Substitutions in a minibinder against a Flavobacteriaceae PIN family toxin

The starting design is an 81-residue minibinder that lays its third and fourth helices across a mostly helical face of the target, a putative PIN family toxin component of a Flavobacteriaceae toxin-antitoxin system. All structures and binding outcomes here come from computer modelling, and none is measured.

Target sequence: MKKEKIILDTNLWISFIISDKLKSLDIILKENNVKFLYSSHLLEEIDNVIRRPKFKKYFSESNWYLLIELFTTYGIQIDVVSNLAICRDSKDNFLLNLAIDGKADFLITGDNDLLVLEKIENTRIVTFSDYINNKPIK

Starting binder: QSLLDFILVLDPDDDEDRRYFQELNRQFIERNGLDPDDPEDQRKIFINGLMRIIQLAQRSPDRKRVQRMAVLLAQARQAMQ

This is the structural model for those sequences.
């Protein structure tokens, strides 16, 4: 049975941490039988945000445990070698190259510069709301 | 230097795992021409170590080991600030 492969962008990861919804994310990933792709670049971006003083309070020891457990349970590490410059904003191209190299089914983002593409290769680019609301019932 | 040593010692009760991560980290530093005393390179080494810990945890379903690794990584990350 093939598991669906998704990408959650940096801002979505931060949103789940700030809103204390990492357990909700765990439920969603389990119920939809999904794995998520990540790269060193994605982890670096998440780490850069969580190091800021105003975000320090959201990265408790329990959130660290839950984050590591999510990556252990659902994560697939991709060594991204593609370096295509598809978007005008060069910092978003790493997500597209991750999708290409990891053969993602979905790239989930709120970034309009990515959403306007609608897809790249076989990867659909959607909002989180569209992803959840359009899932077939099993 | 000491931050790198802290990151490299992920399970002091398993000498084989310790040697394995030390060798992988040495190879990562050498392959990428990194300076372990440079703060930006220390961050790259930390992120690579985190990725290796996740890979090990995926192959070894010991939740106490994963929890201990997460604590060590949080301490290493804090010390780098």
């Amino acid at each position: 049975m093939k598991k669906e492969k998704i990408i959650l962008d940096t801002n979505l990861w931060i949103s789940f941490i700030i809103s204390d919804k990492l357990k909700s994310l765990d439920i969603i990933l389990k119920e939809n039988n999904v794995k998520f792709l990540y790269s060193s670049h994605l982890l670096e971006e998440i780490d850069n945000v969580i190091r800021r003083p105003k975000f320090k309070k959201y990265f408790s020891e329990s959130n660290w445990y839950l984050l590591i457990e999510l990556f252990t349970t659902y994560g697939i590490q991709i060594d991204v070698v593609s370096n295509l410059a598809i978007c005008r904003d060069s910092k978003d191209n790493f997500l597209l190259n991750l999708a290409i190299d990891g053969k993602a089914d979905f790239l989930i983002t709120g970034d309009n510069d990515l959403l306007v593409l609608e897809k790249i290769e076989n990867t659909r680019i959607v909002t989180f709301s569209d992803y959840i609301n359009n899932k077939p019932i099993k | 230097q000491s931050l790198l040593d802290f990151i490299l010692v992920l399970d002091p009760d398993d000498d084989e795992d310790r040697r394995y991560f030390q060798e992988l980290n040495r190879q990562f530093i050498e392959r990428n021409g990194l300076d372990p005393d440079d703060p930006e390179d220390q961050r790259k080494i930390f992120i690579n170590g985190l990725m290796r810990i996740i890979q090990l945890a995926q192959r070894s379903p010991d939740r106490k080991r994963v929890q201990r690794m997460a604590v060590l990584l949080a301490q290493a990350r804090q010390a780098m600030q």

On the binder's third helix, Ile47, Leu50, Met51 and Ile54 cover a patch that includes target Tyr38, Leu43 and Phe71, while Gln55 and Gln58 add hydrogen bonds. The fourth helix rests against target Trp64, Tyr65 and Ile68. Binder Arg43 and Arg77 both form salt bridges with target Asp47, close to the like charge of target Arg51. Each mutant is compared with the template, the best design so far, beginning with this one.

Ile47 to His with Arg77 to Tyr underperforms the template by a wide margin in silico. The model cannot place this mutant reliably. Ile47 sits against target Ser40, Leu43, Glu44 and Asp47, where a polar ring may fit poorly, though Arg77's salt bridge is removed too.

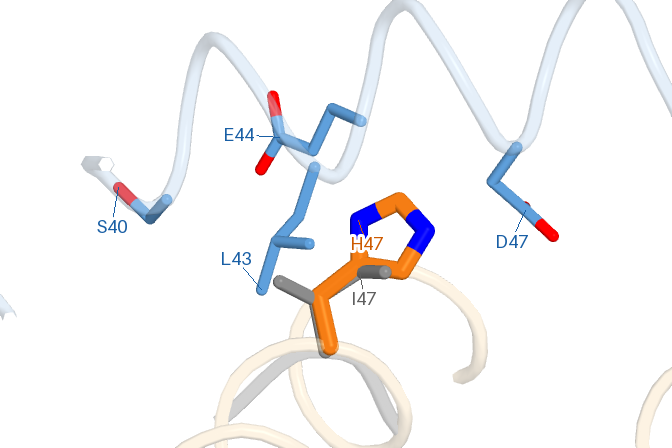
Ile47 to His, overlaid on the template's pose near target Ser40, Leu43, Glu44 and Asp47, with the old side chain gray, the new one orange and target residues blue. Throughout, dashed lines are the polar contacts of just the one model drawn; the discussion ignores those that don't recur across predictions.

Met51 to Lys with Gln55 to Arg underperforms in silico, and its position on the target is uncertain. In the template, Met51 lies among target Tyr38, Ser40, Leu43 and Gln77, and Gln55 hydrogen bonds to that glutamine. Burying a charge in the methionine's place could be costly.

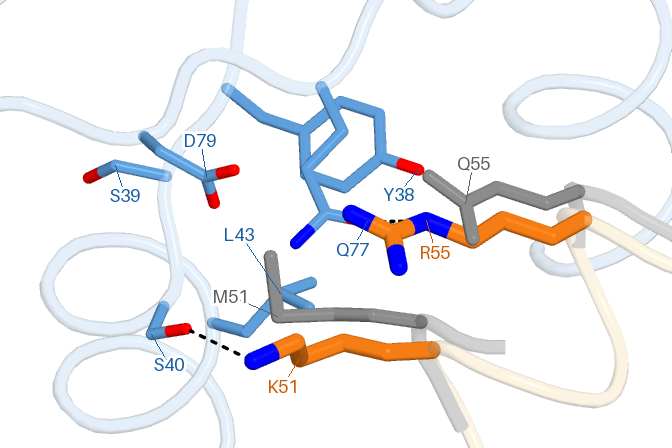
Met51 to Lys and Gln55 to Arg near target Tyr38, Leu43 and Gln77.

Arg77 to Thr with Gln78 to Asp roughly matches the template in silico and is not kept. Thr77 gives up the salt bridge and the contacts with target Ile50, Arg51 and Trp64, while Asp78 only grazes target Arg51 and Lys56. Relief of charge repulsion may offset the loss.

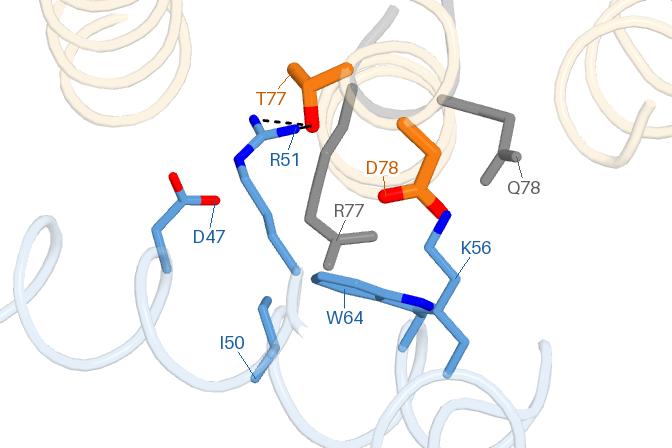
Arg77 to Thr and Gln78 to Asp near target Asp47, Arg51, Lys56 and Trp64.

With Ile54 to Tyr and Gln67 to Phe, the mutant underperforms badly in silico. No dependable pose emerges. Ile54 normally meets target Tyr38 and Phe71, and Gln67 meets target Tyr65, so either new ring might crowd an aromatic neighbour.

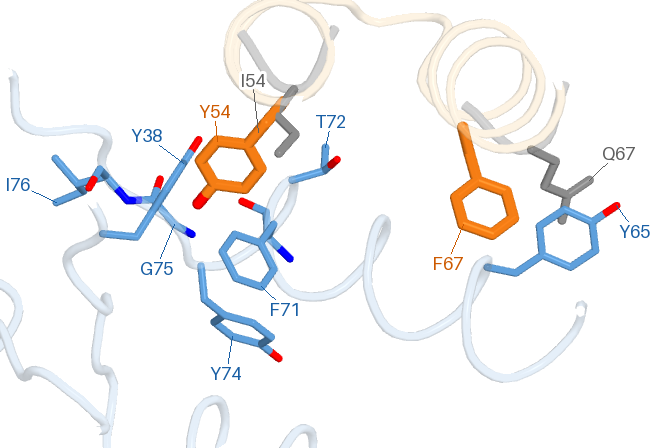
Ile54 to Tyr and Gln67 to Phe, overlaid on the template's pose near target Tyr38, Tyr65 and Phe71.

Arg43 to Leu with Ala57 to His heavily underperforms in silico, leaving the binding mode unresolved. Leucine cannot replace the salt bridge to target Asp47, and histidine may be too large where Ala57 faces target Thr72.

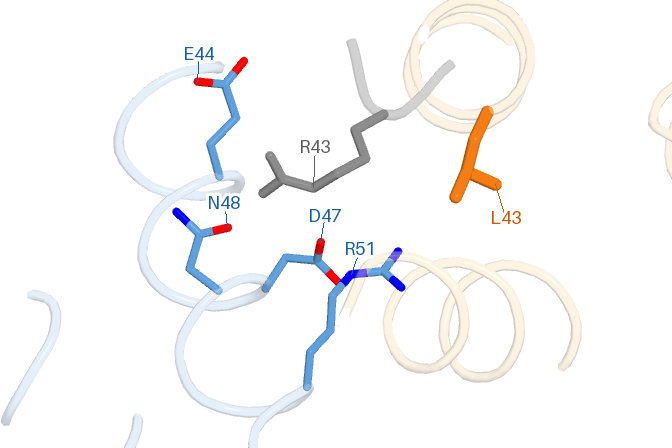
Arg43 to Leu, overlaid on the template's pose near target Glu44, Asp47 and Arg51.

Pairing Ile54 to Tyr with Ala74 to Ser gives a mutant that greatly underperforms in silico. Its placement is unreliable. Serine puts a hydroxyl where Ala74 touches target Trp64, but a second setback with Tyr54 casts more suspicion on that ring.

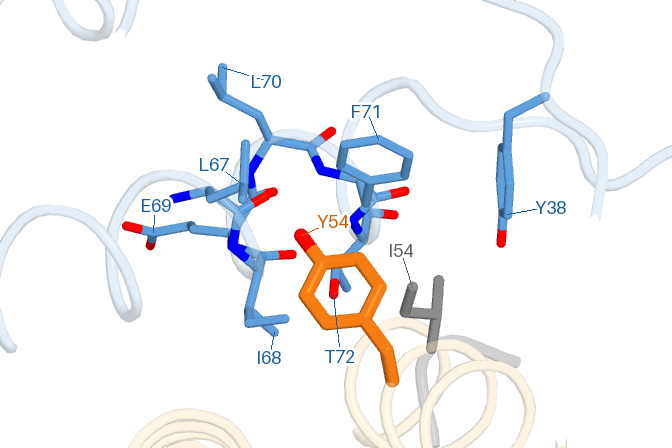
Ile54 to Tyr, overlaid on the template's pose near target Tyr38, Ile68 and Phe71.

Val71 to Asn with Ala74 to Gln outperforms in silico and becomes the template. Asn71 loses valine's contact with target Tyr65 and only brushes target Glu61. Gln74 stays against target Trp64, and its longer side chain may cover more of the indole, although the pairing leaves the credit uncertain.

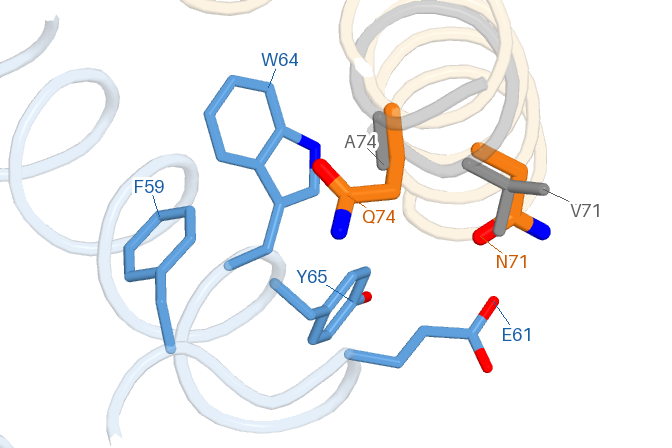
Val71 to Asn and Ala74 to Gln near target Glu61, Trp64 and Tyr65.

Met51 to Asp with Ala57 to Leu underperforms severely in silico. The model finds no convincing arrangement. Both charged replacements for Met51 have now accompanied losses, suggesting that the site by target Tyr38 and Leu43 prefers a nonpolar group. Leu57 also adds bulk beside target Thr72.

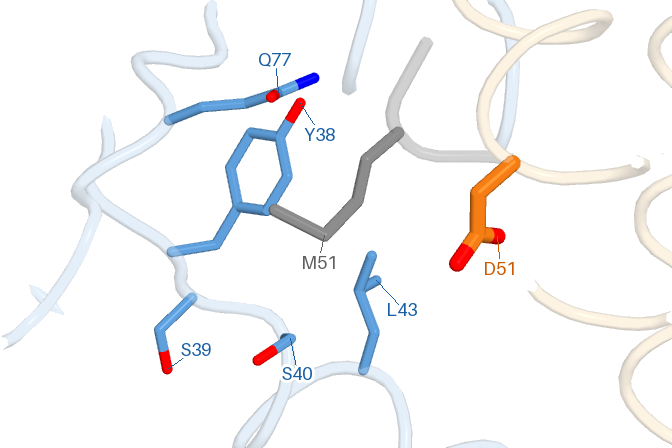
Met51 to Asp, overlaid on the template's pose near target Tyr38, Leu43 and Gln77.

Gln67 to Ile with Arg77 to Tyr outperforms in silico, and both are carried forward. Where glutamine only skimmed target Tyr65, Ile67 nestles against it and target Ile68. Tyr77 hydrogen bonds to target Asp47 and lies along target Arg51 without a repelling charge, while binder Arg43 regains its salt bridge. Tyr77 is evidently tolerated here, which points to His47 as the earlier liability.

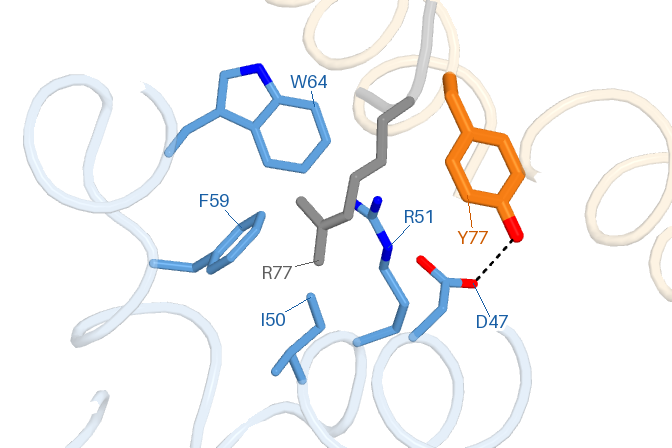
Arg77 to Tyr near target Asp47, Arg51 and Trp64.

The mutant carrying Phe46 to Met and Ala57 to Phe underperforms sharply in silico and has no trustworthy pose. In this template Phe46 contacts target Asp47 and Trp64. Losing that ring could matter, as could forcing another in beside target Thr72.

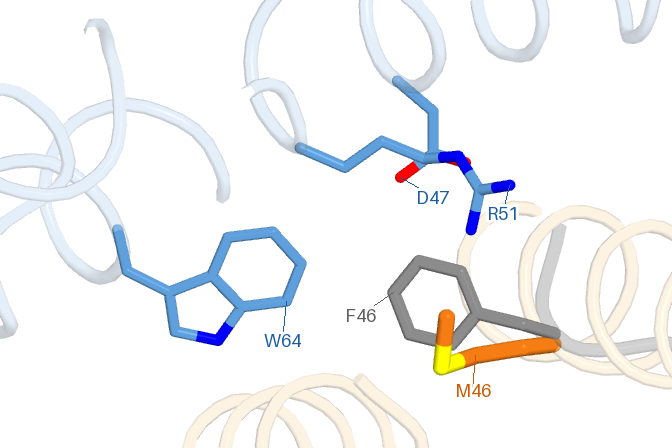
Phe46 to Met near target Asp47, Arg51 and Trp64.

Phe46 to Trp with Gln81 to Thr also underperforms by far in silico. Trp46 keeps contact with target Trp64 but not Asp47, and Thr81 trades a faint contact with target Arg51 for a hydrogen bond to target Lys56. Binder Arg43 loses contact with target Glu44 and Asn48, so the larger ring may disturb its surroundings.

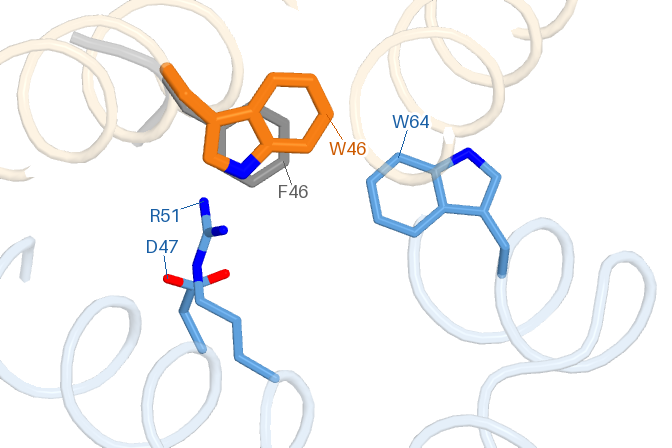
Phe46 to Trp near target Asp47, Arg51 and Trp64.

For Ile67 to Ala with Gln75 to Met, the result is a large underperformance in silico. Ala67 still touches target Tyr65 but no longer reaches target Ile68, and neither residue at 75 makes a lasting contact. Lost nonpolar coverage is a likely cause, and binder Arg43 sheds contacts as well.

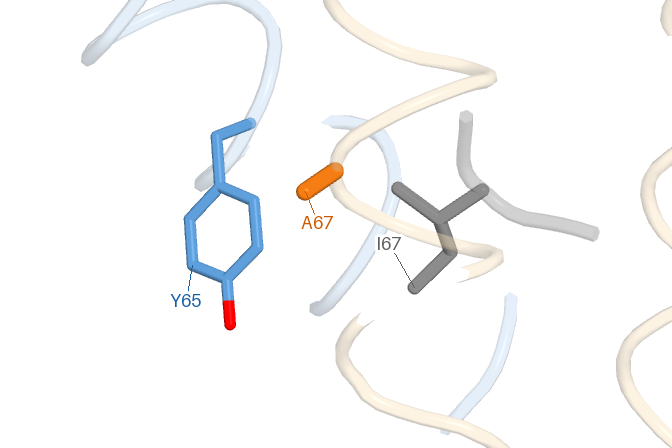
Ile67 to Ala near target Tyr65, with the template overlaid on the mutant's pose.

Leu50 to Val with Ala70 to Asp underperforms drastically in silico. The binder shifts on the target. Leu50 had rested on target Trp64 and Ile68, and Ala70 on that same isoleucine. Val50 hardly reaches it and Asp70 only grazes target Tyr65, suggesting that this hydrophobic spot resists a shorter side chain, a nearby charge, or both.

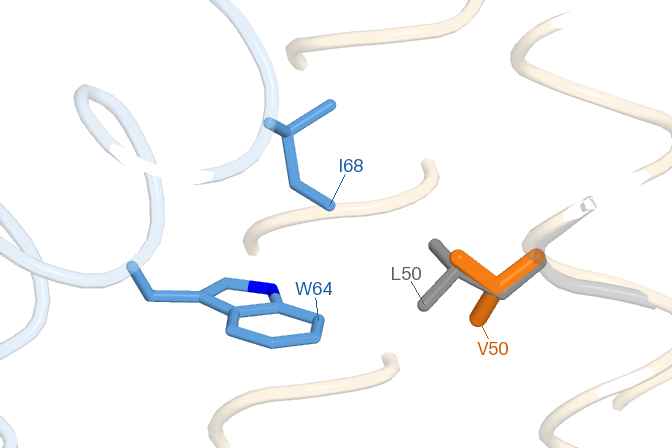
Leu50 to Val near target Trp64 and Ile68.

Ile53 to Leu with Asn71 to Val outperforms in silico and supplies the next template. Position 53 stays off the interface. The restored valine contacts both target Trp64 and Tyr65, whereas asparagine in the preceding template met only the tryptophan. A nonpolar group plausibly suits these rings, hinting that Gln74 drove the earlier gain.

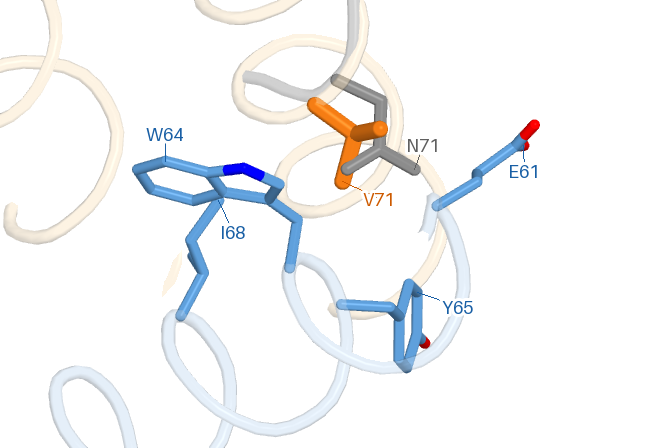
Asn71 to Val near target Glu61, Trp64 and Tyr65.

Pro12 to Ile with Arg63 to Pro outperforms in silico, so the template takes both. Position 12 is in a loop with no stable target contact, and Pro63 gives up arginine's contact with target Thr72 and hydrogen bond to target Thr73. The contacts do not explain this gain.

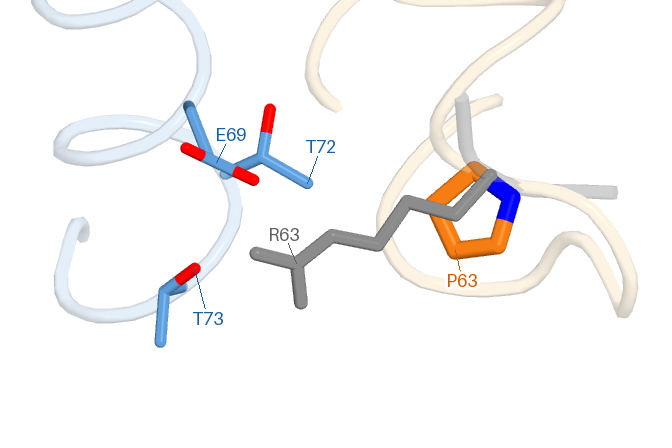
Arg63 to Pro near target Glu69, Thr72 and Thr73.

Lys64 to Glu with Gln75 to Met underperforms in silico. Position 64 only skims target Tyr65 with either charge. Gln75 now hydrogen bonds to target Glu61, and methionine keeps the contact without the bond. That loss may contribute, as may adding an acid near an acidic stretch of the target.

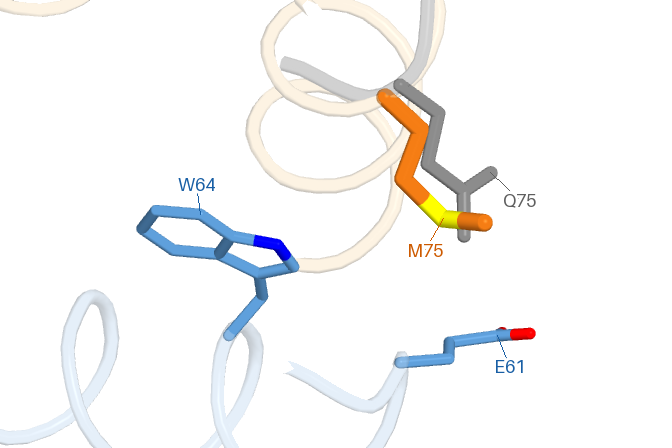
Gln75 to Met near target Glu61 and Trp64.

Combining Ile54 to Met and Ala57 to Gln produces a mutant that strongly underperforms in silico. Its pose is uncertain. The template residues sit against target Phe71 and Thr72, respectively. Every enlargement of Ala57 has accompanied a large loss, consistent with tight space, though none was tested alone.

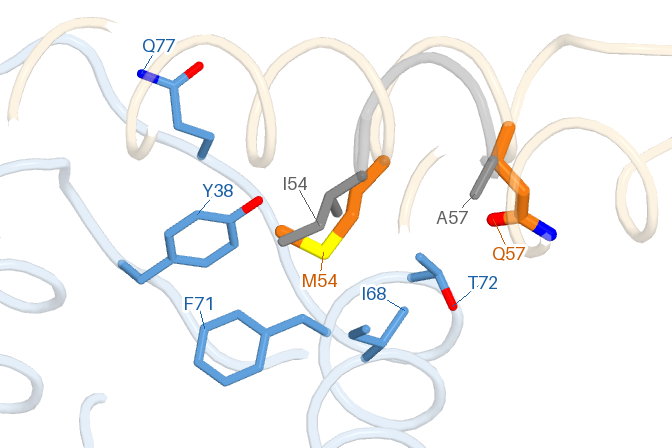
Ile54 to Met and Ala57 to Gln near target Tyr38, Phe71 and Thr72.

Arg43 to Phe with Gln58 to Arg falls far short in silico, with no reliable placement. Phenylalanine cannot reproduce Arg43's salt bridge to target Asp47 or its hydrogen bonds to target Asn48 and the Glu44 backbone. Arginine may be too long to preserve Gln58's bonds to the backbone of target Thr72 and Gly75.

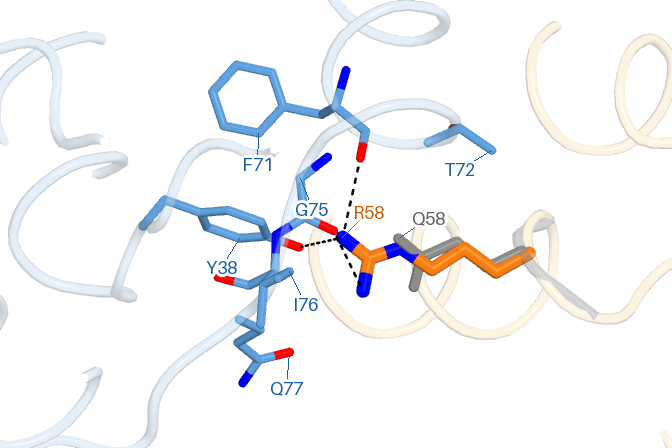
Gln58 to Arg near target Phe71, Thr72 and Gly75.

Gln74 to Ile with Tyr77 to Arg underperforms in silico. Ile74 touches target Trp64 and Ile68 but lacks the hydrogen bond that Gln74 makes to the tryptophan. Arg77 recovers its salt bridge with target Asp47 while returning a positive charge beside target Arg51. Either change could account for the decline.

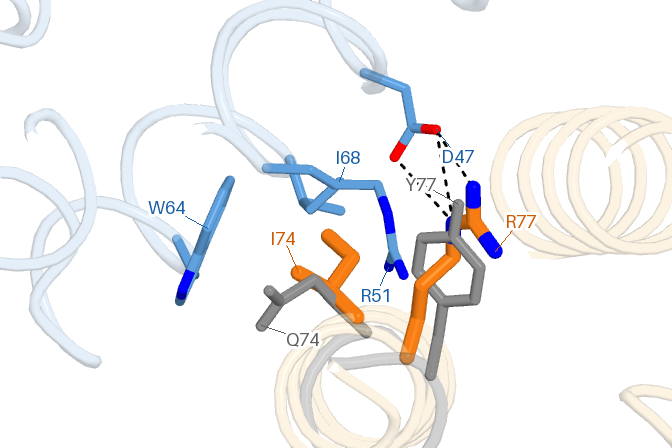
Gln74 to Ile and Tyr77 to Arg near target Asp47, Arg51, Trp64 and Ile68.

The best design overall is the template completed by Pro12 to Ile and Arg63 to Pro. It also carries Ile53 to Leu, Gln67 to Ile, Ala74 to Gln and Arg77 to Tyr, with Val71 restored. It far outperforms the starting design in silico, and its interface is predicted with confidence.

Final binder: QSLLDFILVLDIDDDEDRRYFQELNRQFIERNGLDPDDPEDQRKIFINGLMRLIQLAQRSPDPKRVIRMAVLLQQAYQAMQ

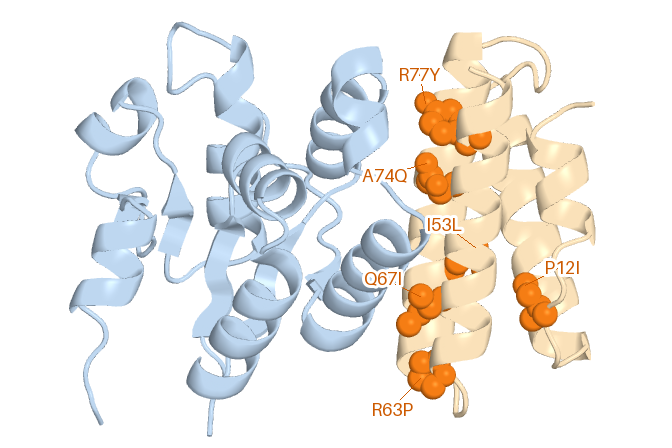
The final complex, with the target pale blue, the binder pale orange and the side chains that differ from the start shown as orange spheres.

The predictions favor keeping the binder's third helix largely intact, although paired substitutions make each position's role an inference. Nonpolar Ile47, Leu50, Met51 and Ile54 cover target Tyr38, Leu43, Ile68 and Phe71. Around them, binder Arg43 pairs with target Asp47, Gln55 bonds to target Gln77, and Gln58 bonds to the target backbone. Phe46 and a small residue at 57 are best retained.

On the fourth helix, the predictions favor branched nonpolar side chains at 67 and 71 and alanine at 70, facing target Trp64, Tyr65 and Ile68. Neutral hydrogen-bonding residues suit the rest: binder Gln74 for target Trp64, Gln75 for target Glu61, and Tyr77 for target Asp47. The changes to avoid in the binder are charges at 51 or 70, added bulk at 54 or 57, shorter side chains at 50 or 67, and a hydrophobic replacement for Arg43.